Designing an antibody Fv against an HPt domain-containing protein from Planctomycetota

Target sequence: MTGTPTKSEPLCSLLGEDPELRDIVELFVEEMAERISSLLDGLNGSDWEGLRRRAHQLKGAAGSYGFPPITDSASRLEEAIRKSHPEGEIRRLVEELVDLCGRAQAAP

Starting heavy and light chains, each numbered sequentially: VH: EVKLLESGGGLVQPGGSLKLSCAASGFNFSLLWMNWVRQAPGKGLEWIGEINPDSTTINYTPSLKDKFIISRDNAKNTLYLQMIKVRSEDTALYYCVRSIGGIKILLSWGQGTLVTVSA VL: QAVVTQESALTTSPGETVTLTCRSSTGLDPDNPYANWVQEKPDHLFTGLIGGTKIRLPGVPARFSGSLIGDKAALTITGAQTEDEAIYFCALAHGNSLVFGGGTKLTVL

Here is the predicted structure of the unmutated complex.
């Protein structure tokens, strides 16, 4: 397909070429496992307001650490929850965001 | 090597204007938040304000916001501080500072440029 | 406006552990509870040490660490060295602003 892109390709930070920033971005990346777990827990527990808050926080953090695709995905998830979109759509958006977060790394 | 070089300081009379520059090199300037900080003689540090990469967010210390205008030119890798109607209290070393996460993590500091306001 | 308070001076000896503290008169901002620590050496040479409360910046020796202790930010130097004699400023967020403390003069004898 529409470009069946290799889903395993890393998502590298825009800041990763700066040696001073790479280690700092890496610390943000190390937090991703906890953020992923928190998103999934919110989805599985149907905690929609908690899920919206986590998406909002991730939107801000990811932008600051140079991950625009995560920012965009988190923004869409937050908006979908705010507008009470169907649970199927919210689940799809959570899965997309979790996939992007799992592929994040500071540098190639 | 990251370098931040402030310039444009000097002697100015009260009520005058002055525009400071900070030339940046060794990193992708267009991706980072930039900050101005000053230190008056014998005093501590005062944060003046910050500007995000695309200039859509500019924050100031509230008591200073009518005194300074922060801007940037990403094509020239330069941060600016416009000083308006300076007073003797504005005598200080002025530093540019790059940051990540806005004010969350202050990184590299420049060497400073001295502004002296003297009647 | 918030006032950020630090010890004015501390004295330590080489090899000792020393902790500097930093406190806001209005408490930490819950939306931005982050501290920065900056070292000043002669003549007005500023070097960032810690950002985001506990993130050691590149090139900063491992003996420097940052933490929160209750409502205070803390900079700990584990095994102080003579070159650590300097003035240390902290900064705490207040809304969208950053407020520096008055600085702590650390003497290492």
């Amino acid at each position: 397909m529409t470009g069946t892109p290799t889903k395993s390709e890393p998502l590298c930070s825009l800041l990763g070429e700066d040696p001073e920033l790479r280690d700092i971005v890496e610390l943000f990346v190390e937090e991703m496992a906890e953020r992923i777990s928190s998103l999934l827990d919110g989805l599985n527990g149907s905690d929609w307001e908690g899920l919206r808050r986590r998406a909002h926080q991730l939107k801000g953090a990811a932008g600051s650490y140079g991950f625009p695709p995560i920012t965009d995905s988190a923004s869409r998830l937050e908006e979908a929850i705010r507008k009470s979109h169907p649970e199927g759509e919210i689940r799809r958006l959570v899965e997309e965001l979790v996939d992007l977060c799992g592929r994040a790394q500071a540098a190639p | 090597e990251v370098k931040l070089l402030e310039s444009g300081g000097g002697l100015v009379q009260p009520g005058g204007s002055l525009k400071l520059s900070c030339a940046a090199s060794g990193f992708n300037f267009s991706l980072l938040w930039m900050n101005w900080v000053r230190q008056a003689p014998g005093k501590g540090l005062e944060w003046i304000g910050e500007i995000n990469p695309d200039s859509t967010t500019i924050n100031y210390t509230p008591s200073l916001k009518d005194k300074f205008i922060i801007s940037r030119d990403n094509a020239k890798n330069t941060l600016y501080l416009q000083m308006i109607k300076v007073r003797s209290e504005d005598t200080a070393l002025y530093y540019c500072v790059r940051s990540i996460g806005g004010i969350k993590i202050l990184l590299s500091w420049g060497q400073g440029t001295l502004v002296t306001v003297s009647a | 406006q918030a006032v950020v308070t630090q010890e004015s001076a501390l004295t330590t000896s080489p090899g000792e552990t020393v902790t500097l503290t930093c406190r806001s008169s209005t408490g930490l901002d819950p939306d931005n509870p982050y501290a920065n620590w900056v070292q000043e050496k002669p003549d007005h040479l500023f070097t960032g040490l810690i950002g985001g409360t506990k993130i050691r910046l590149p090139g900063v020796p491992a003996r420097f660490s940052g933490s929160l202790i209750g409502d205070k930010a803390a900079l700990t130097i584990t095994g102080a060295q003579t070159e650590d004699e300097a003035i240390y400023f902290c900064a705490l967020a207040h809304g969208n602003s950053l407020v520096f403390g008055g600085g702590t003069k650390l003497t290492v004898l």

All structures and binding effects described here are computed estimates that would have to be confirmed by experiment.

Trial 1. The change was heavy F27->L in CDR-H1, where the phenylalanine only grazed target D18. The variant was expected to be a weaker binder than the starting design, which remained the current lead. It could not be placed reliably on the target. So light a contact hardly explains this, and the ring may instead have supported its own loop.

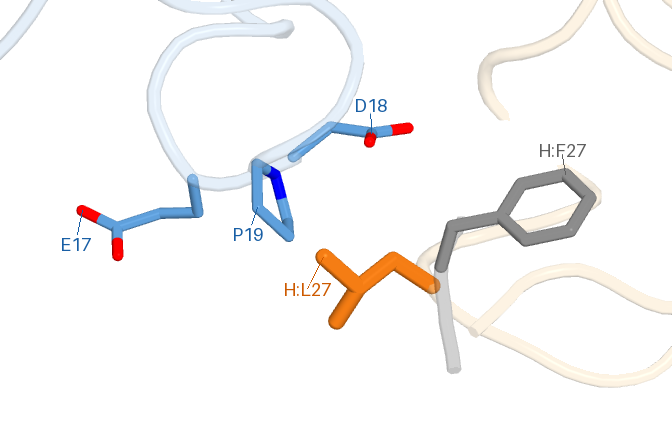
Heavy F27->L near target E17, D18 and P19, with the old side chain in gray, the new one in orange and target residues in blue. These views use one predicted model apiece and draw its polar contacts as dashes; the text goes by what most predictions agree on, which may be fewer bonds.

Trial 2. Heavy L32->W enlarged a CDR-H1 side chain that rested against target L15 and L21. The change was predicted to weaken binding and was dropped. No dependable binding mode emerged, perhaps because a rigid indole fitted these leucines less well than a compact aliphatic group.

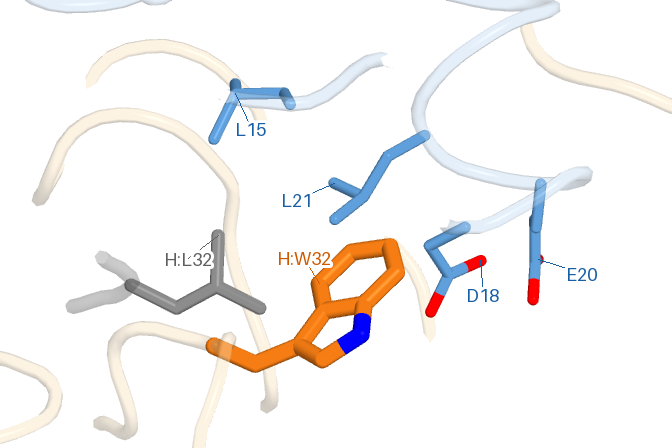
Heavy L32->W with target L15, D18, E20 and L21.

Trial 3. Heavy L32->M was paired with heavy I100->E in CDR-H3. L32 had touched target L15 and L21, and I100 had lain against target L15, I24 and Y65. This variant was expected to be a weaker binder, so the current lead stood. Its placement was uncertain. Putting a carboxylate against a largely hydrophobic patch was plausibly costly, although the methionine may also have contributed.

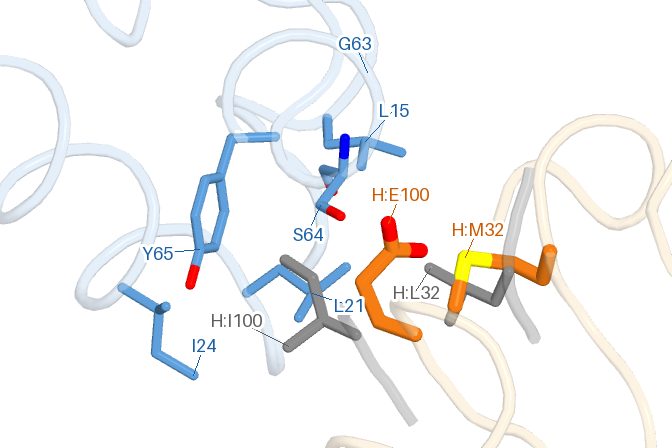
Heavy L32->M and I100->E with target L15, L21, I24, S64 and Y65.

Trial 4. Light I55->K put a charge in CDR-L2, where the isoleucine had touched target L27. Predicted binding was about the same, and the change was not kept. The lysine lay along target F28 and Y65 and formed a salt bridge with target E31, while heavy I100 picked up target L21 and S64. The cost of stripping water from the charges may have offset these gains.

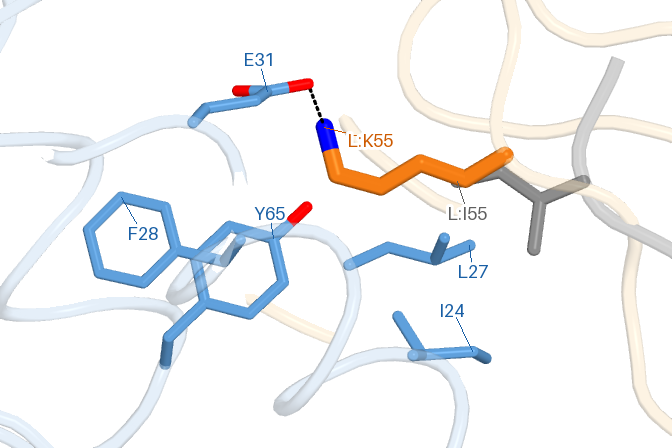
Light I55->K with target I24, L27, F28, E31 and Y65.

Trial 5. Heavy R98->L replaced the CDR-H3 arginine that formed salt bridges with D18 and E20 in a target loop. This was predicted to weaken binding, and arginine stayed. The model found no convincing arrangement for the complex. Leucine cannot pair with carboxylates, which suggested that a positive charge here helped to anchor the antibody.

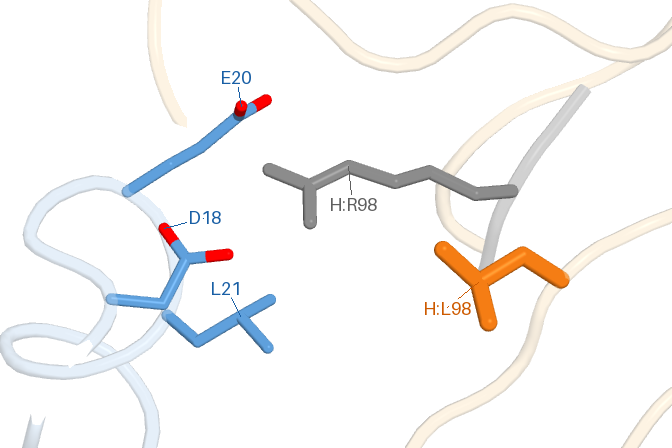
Heavy R98->L with target D18, E20 and L21.

Trial 6. Light I55->T introduced a small polar residue in place of the isoleucine touching target L27. The change was predicted to leave binding essentially unaltered and was set aside. The threonine met target I24 instead, as did light P58. Since isoleucine, lysine and threonine fared alike, this position appeared tolerant.

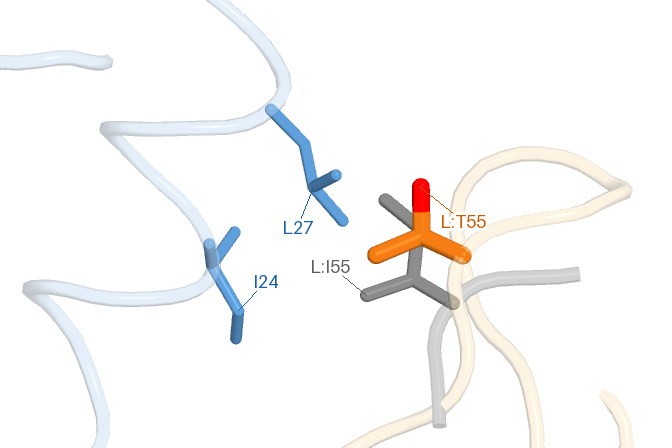
Light I55->T with target I24 and L27.

Trial 7. Heavy R98->K exchanged the arginine bridging target D18 and E20 for another basic residue. The variant was expected to be a stronger binder and became the current lead. Lysine preserved the salt bridges and also leaned against E20 as the antibody shifted. Target E20 gained a contact with heavy V2 in the framework and a backbone hydrogen bond with heavy S108. Heavy I100 traded target L15 and I24 for L21, which heavy L32 released. The slimmer cation probably let the heavy chain settle more closely around E20.

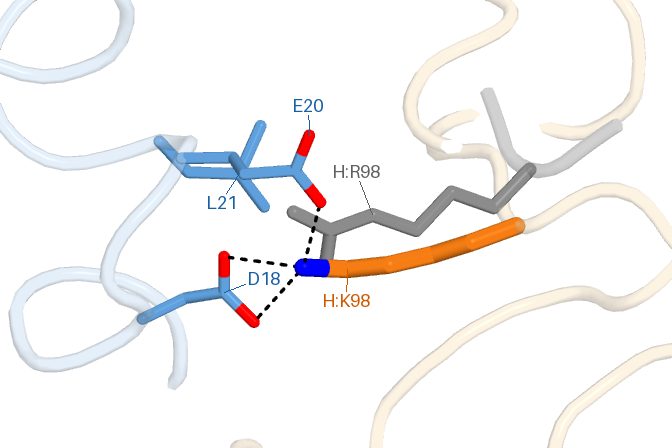
Heavy R98->K with target D18, E20 and L21.

Trial 8. Heavy F27->V shortened a side chain that, in the current lead, rested on target P19. Binding was predicted to weaken sharply, and the change was discarded. As with leucine, the complex had no reliable geometry. Neither aliphatic residue offers a flat ring, which may have been needed to cover the proline or to brace CDR-H1.

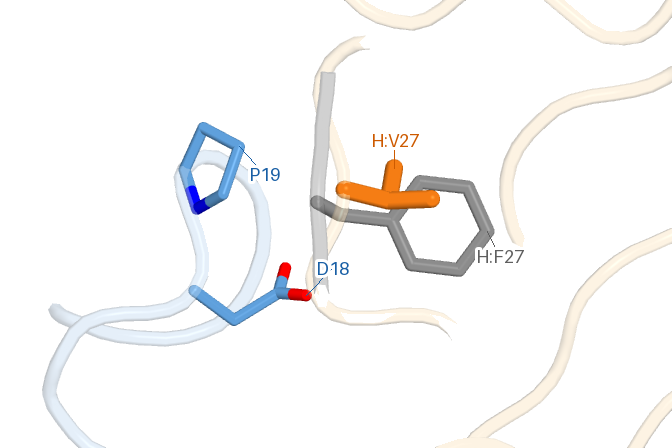
Heavy F27->V with target D18 and P19, the variant overlaid on the earlier design's pose.

Trial 9. Heavy S108->D altered the CDR-H3 serine that held target E20 through backbone and side-chain hydrogen bonds. The result was expected to be a much weaker binder, so serine was retained. The aspartate made no lasting target contact. Heavy V2 and K98 no longer rested against E20, and K98 lost its salt bridge to target D18. Heavy L32 and I100 regained their earlier hydrophobic contacts, evidently without compensating. Repulsion between the new carboxylate and E20 was the likely cause.

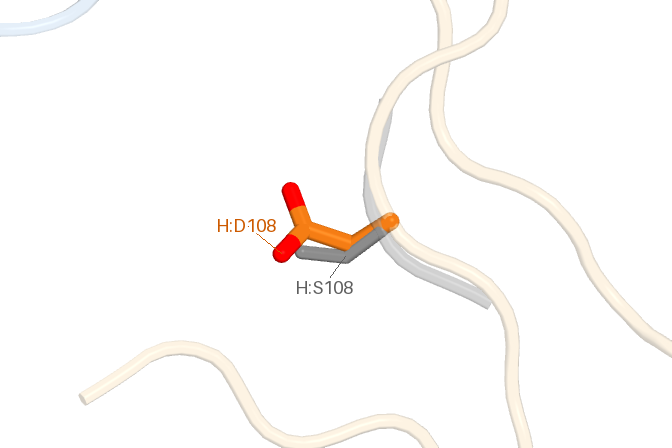
Heavy S108->D, with the old binder overlaid on the new pose and no target residue near enough to draw.

Trial 10. Heavy I103->E in CDR-H3 came with light A93->V in CDR-L3; neither original residue touched the target consistently. Together they were predicted to strengthen binding, and both entered the current lead. Heavy E103 lay against target A61 and Y65, with a backbone hydrogen bond to S64 and a hydrogen bond to Y65. Light V93 stayed out of contact. In CDR-L1, light D31 made a backbone hydrogen bond to target Q57, though it also approached the like-charged E49, and light N32 hydrogen-bonded to target H56. Glutamate suits a tyrosine hydroxyl, but an indirect effect of the valine on the light-chain loops could not be excluded.

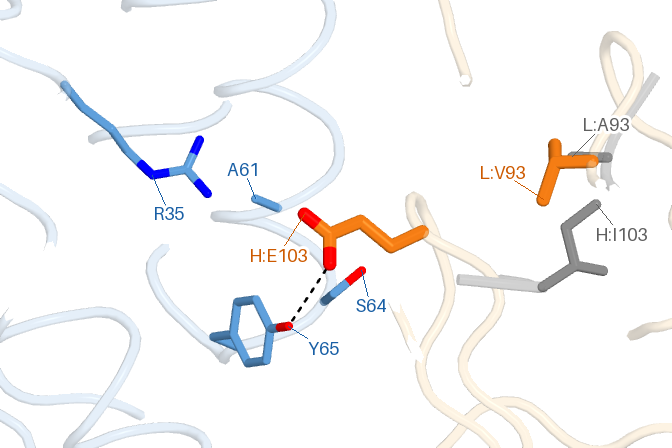
Heavy I103->E and light A93->V with target R35, A61, S64 and Y65, the old binder overlaid on the new pose.

Trial 11. Heavy I100->A trimmed the side chain lying against target L21, S64 and Y65. This design was expected to be a much stronger binder and took over as the current lead. Alanine still reached L21 and S64, while heavy I105 took up the contact with Y65 and heavy L32 met target L15. Light D31 also came near target E78, another like charge. The branched isoleucine had probably crowded the interface, and a methyl group let its neighbors seat better while keeping the site nonpolar.

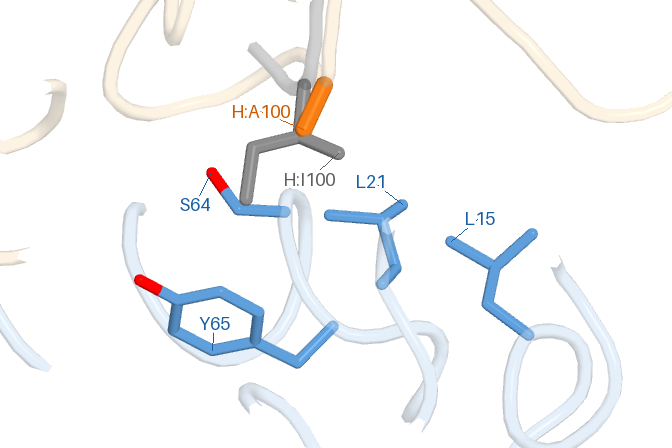
Heavy I100->A with target L15, L21, S64 and Y65.

Trial 12. Heavy S108->K was combined with light D31->Y. The serine had hydrogen-bonded to target E20. The aspartate had touched target H56 and formed salt bridges with R52 and R53, while sitting close to the acidic E49 and E78. The pair was predicted to weaken binding, and neither was kept. Heavy K108 retained only the backbone bond to E20, and heavy V2 gained target P19. Light Y31 hydrogen-bonded to E49 and lay against R52, R53 and H56. Losing the salt bridges, the serine hydroxyl or both may have outweighed the relief from repulsion.

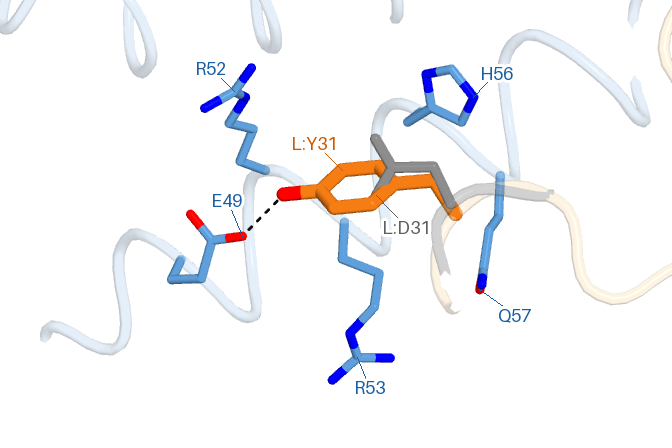
Light D31->Y with target E49, R52, R53, H56 and Q57.

Trial 13. Heavy F27->W and heavy I105->W enlarged residues in CDR-H1 and CDR-H3. F27 had only brushed target D18 and P19, and I105 had rested on target Y65. The variant was expected to be a weaker binder, leaving the current lead in place. Heavy W27 covered P19, W105 reached target I24 as well as Y65, and heavy V2 and L32 added contacts. The backbone hydrogen bond to target S64 moved from heavy G101 to G102. The extra bulk may have distorted the loops, but the contacts did not clearly explain the loss or implicate either tryptophan alone.

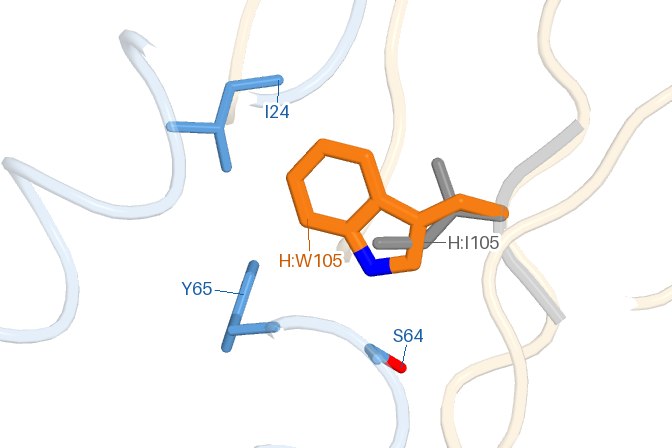
Heavy I105->W with target I24, S64 and Y65.

Trial 14. Heavy K98->Y and heavy G102->A both fell in CDR-H3. The lysine had bridged target D18 and E20, and the glycine had skimmed target G60 and S64. These changes were predicted to weaken binding greatly and were dropped. The antibody shifted, leaving heavy Y98 just grazing target L21 and pulling heavy A100 off L21 and S64. Heavy A102 met G60 and made a backbone hydrogen bond to S64, and heavy E103 found a salt bridge with target R35. Given the leucine result in trial 5, losing the charge at heavy 98 probably mattered, though the alanine was never tested alone.

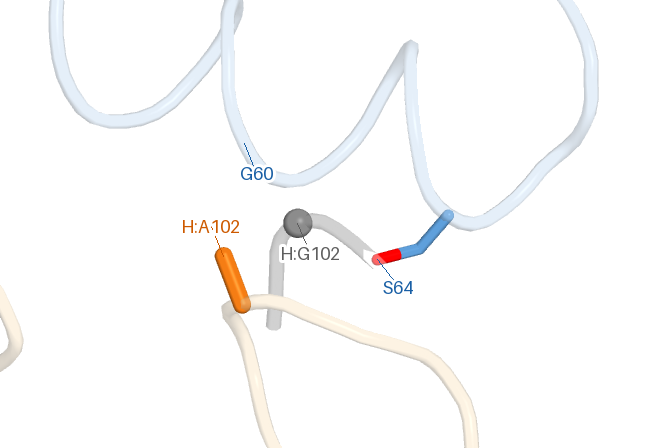
Heavy G102->A with target G60 and S64.

Trial 15. Heavy L107->R replaced a CDR-H3 leucine nestled against target E20 and L21. A much weaker binder was expected, and leucine stayed. Despite its complementary charge, the arginine made only glancing contact with E20. Heavy V2 lost target E20, heavy L32 lost L15, and heavy K98 lost its salt bridge to D18. The site seemed to need nonpolar packing more than another cation, which may also have repelled heavy K98.

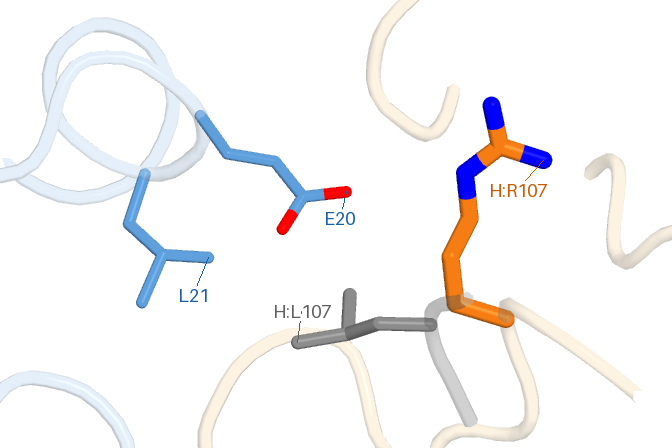
Heavy L107->R with target E20 and L21.

The best design was the one from trial 11, carrying heavy R98->K, I100->A and I103->E and light A93->V. It was expected to be a much stronger binder than the starting design, and its interface was modelled with confidence.

Final sequences: VH: EVKLLESGGGLVQPGGSLKLSCAASGFNFSLLWMNWVRQAPGKGLEWIGEINPDSTTINYTPSLKDKFIISRDNAKNTLYLQMIKVRSEDTALYYCVKSAGGEKILLSWGQGTLVTVSA VL: QAVVTQESALTTSPGETVTLTCRSSTGLDPDNPYANWVQEKPDHLFTGLIGGTKIRLPGVPARFSGSLIGDKAALTITGAQTEDEAIYFCALVHGNSLVFGGGTKLTVL

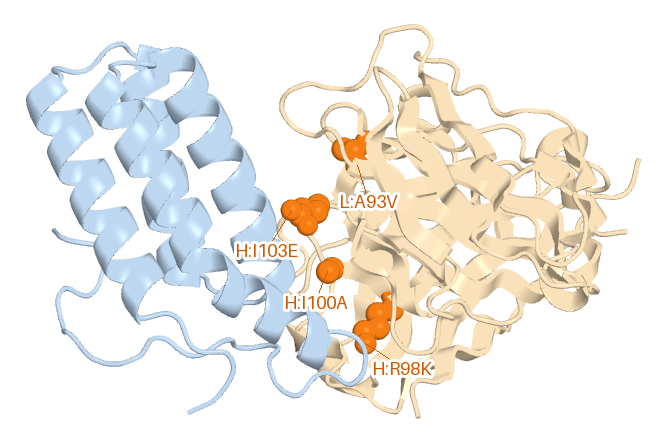
The final complex, with the target in pale blue, the binder in pale orange and side chains that differ from the start as orange spheres.

For this target, the predictions favored a close fit around the acidic loop: lysine at heavy 98 to pair with D18 and E20, serine at heavy 108 to hydrogen-bond to E20, and phenylalanine at heavy 27 beside P19. Target L15, L21, S64 and Y65 suited modest nonpolar side chains, with leucine at heavy 32 and 107, isoleucine at heavy 105 and especially alanine at heavy 100. Glutamate at heavy 103 offered a polar partner for Y65, although it was only tested alongside light V93. Light D31 and N32 extended the interface to target R52, R53 and H56, while light 55 tolerated varied chemistry. The predictions argued against removing the charge at heavy 98, placing an acid at heavy 108, putting arginine at heavy 107, shrinking heavy F27, or adding tryptophan bulk at the heavy-chain positions tried.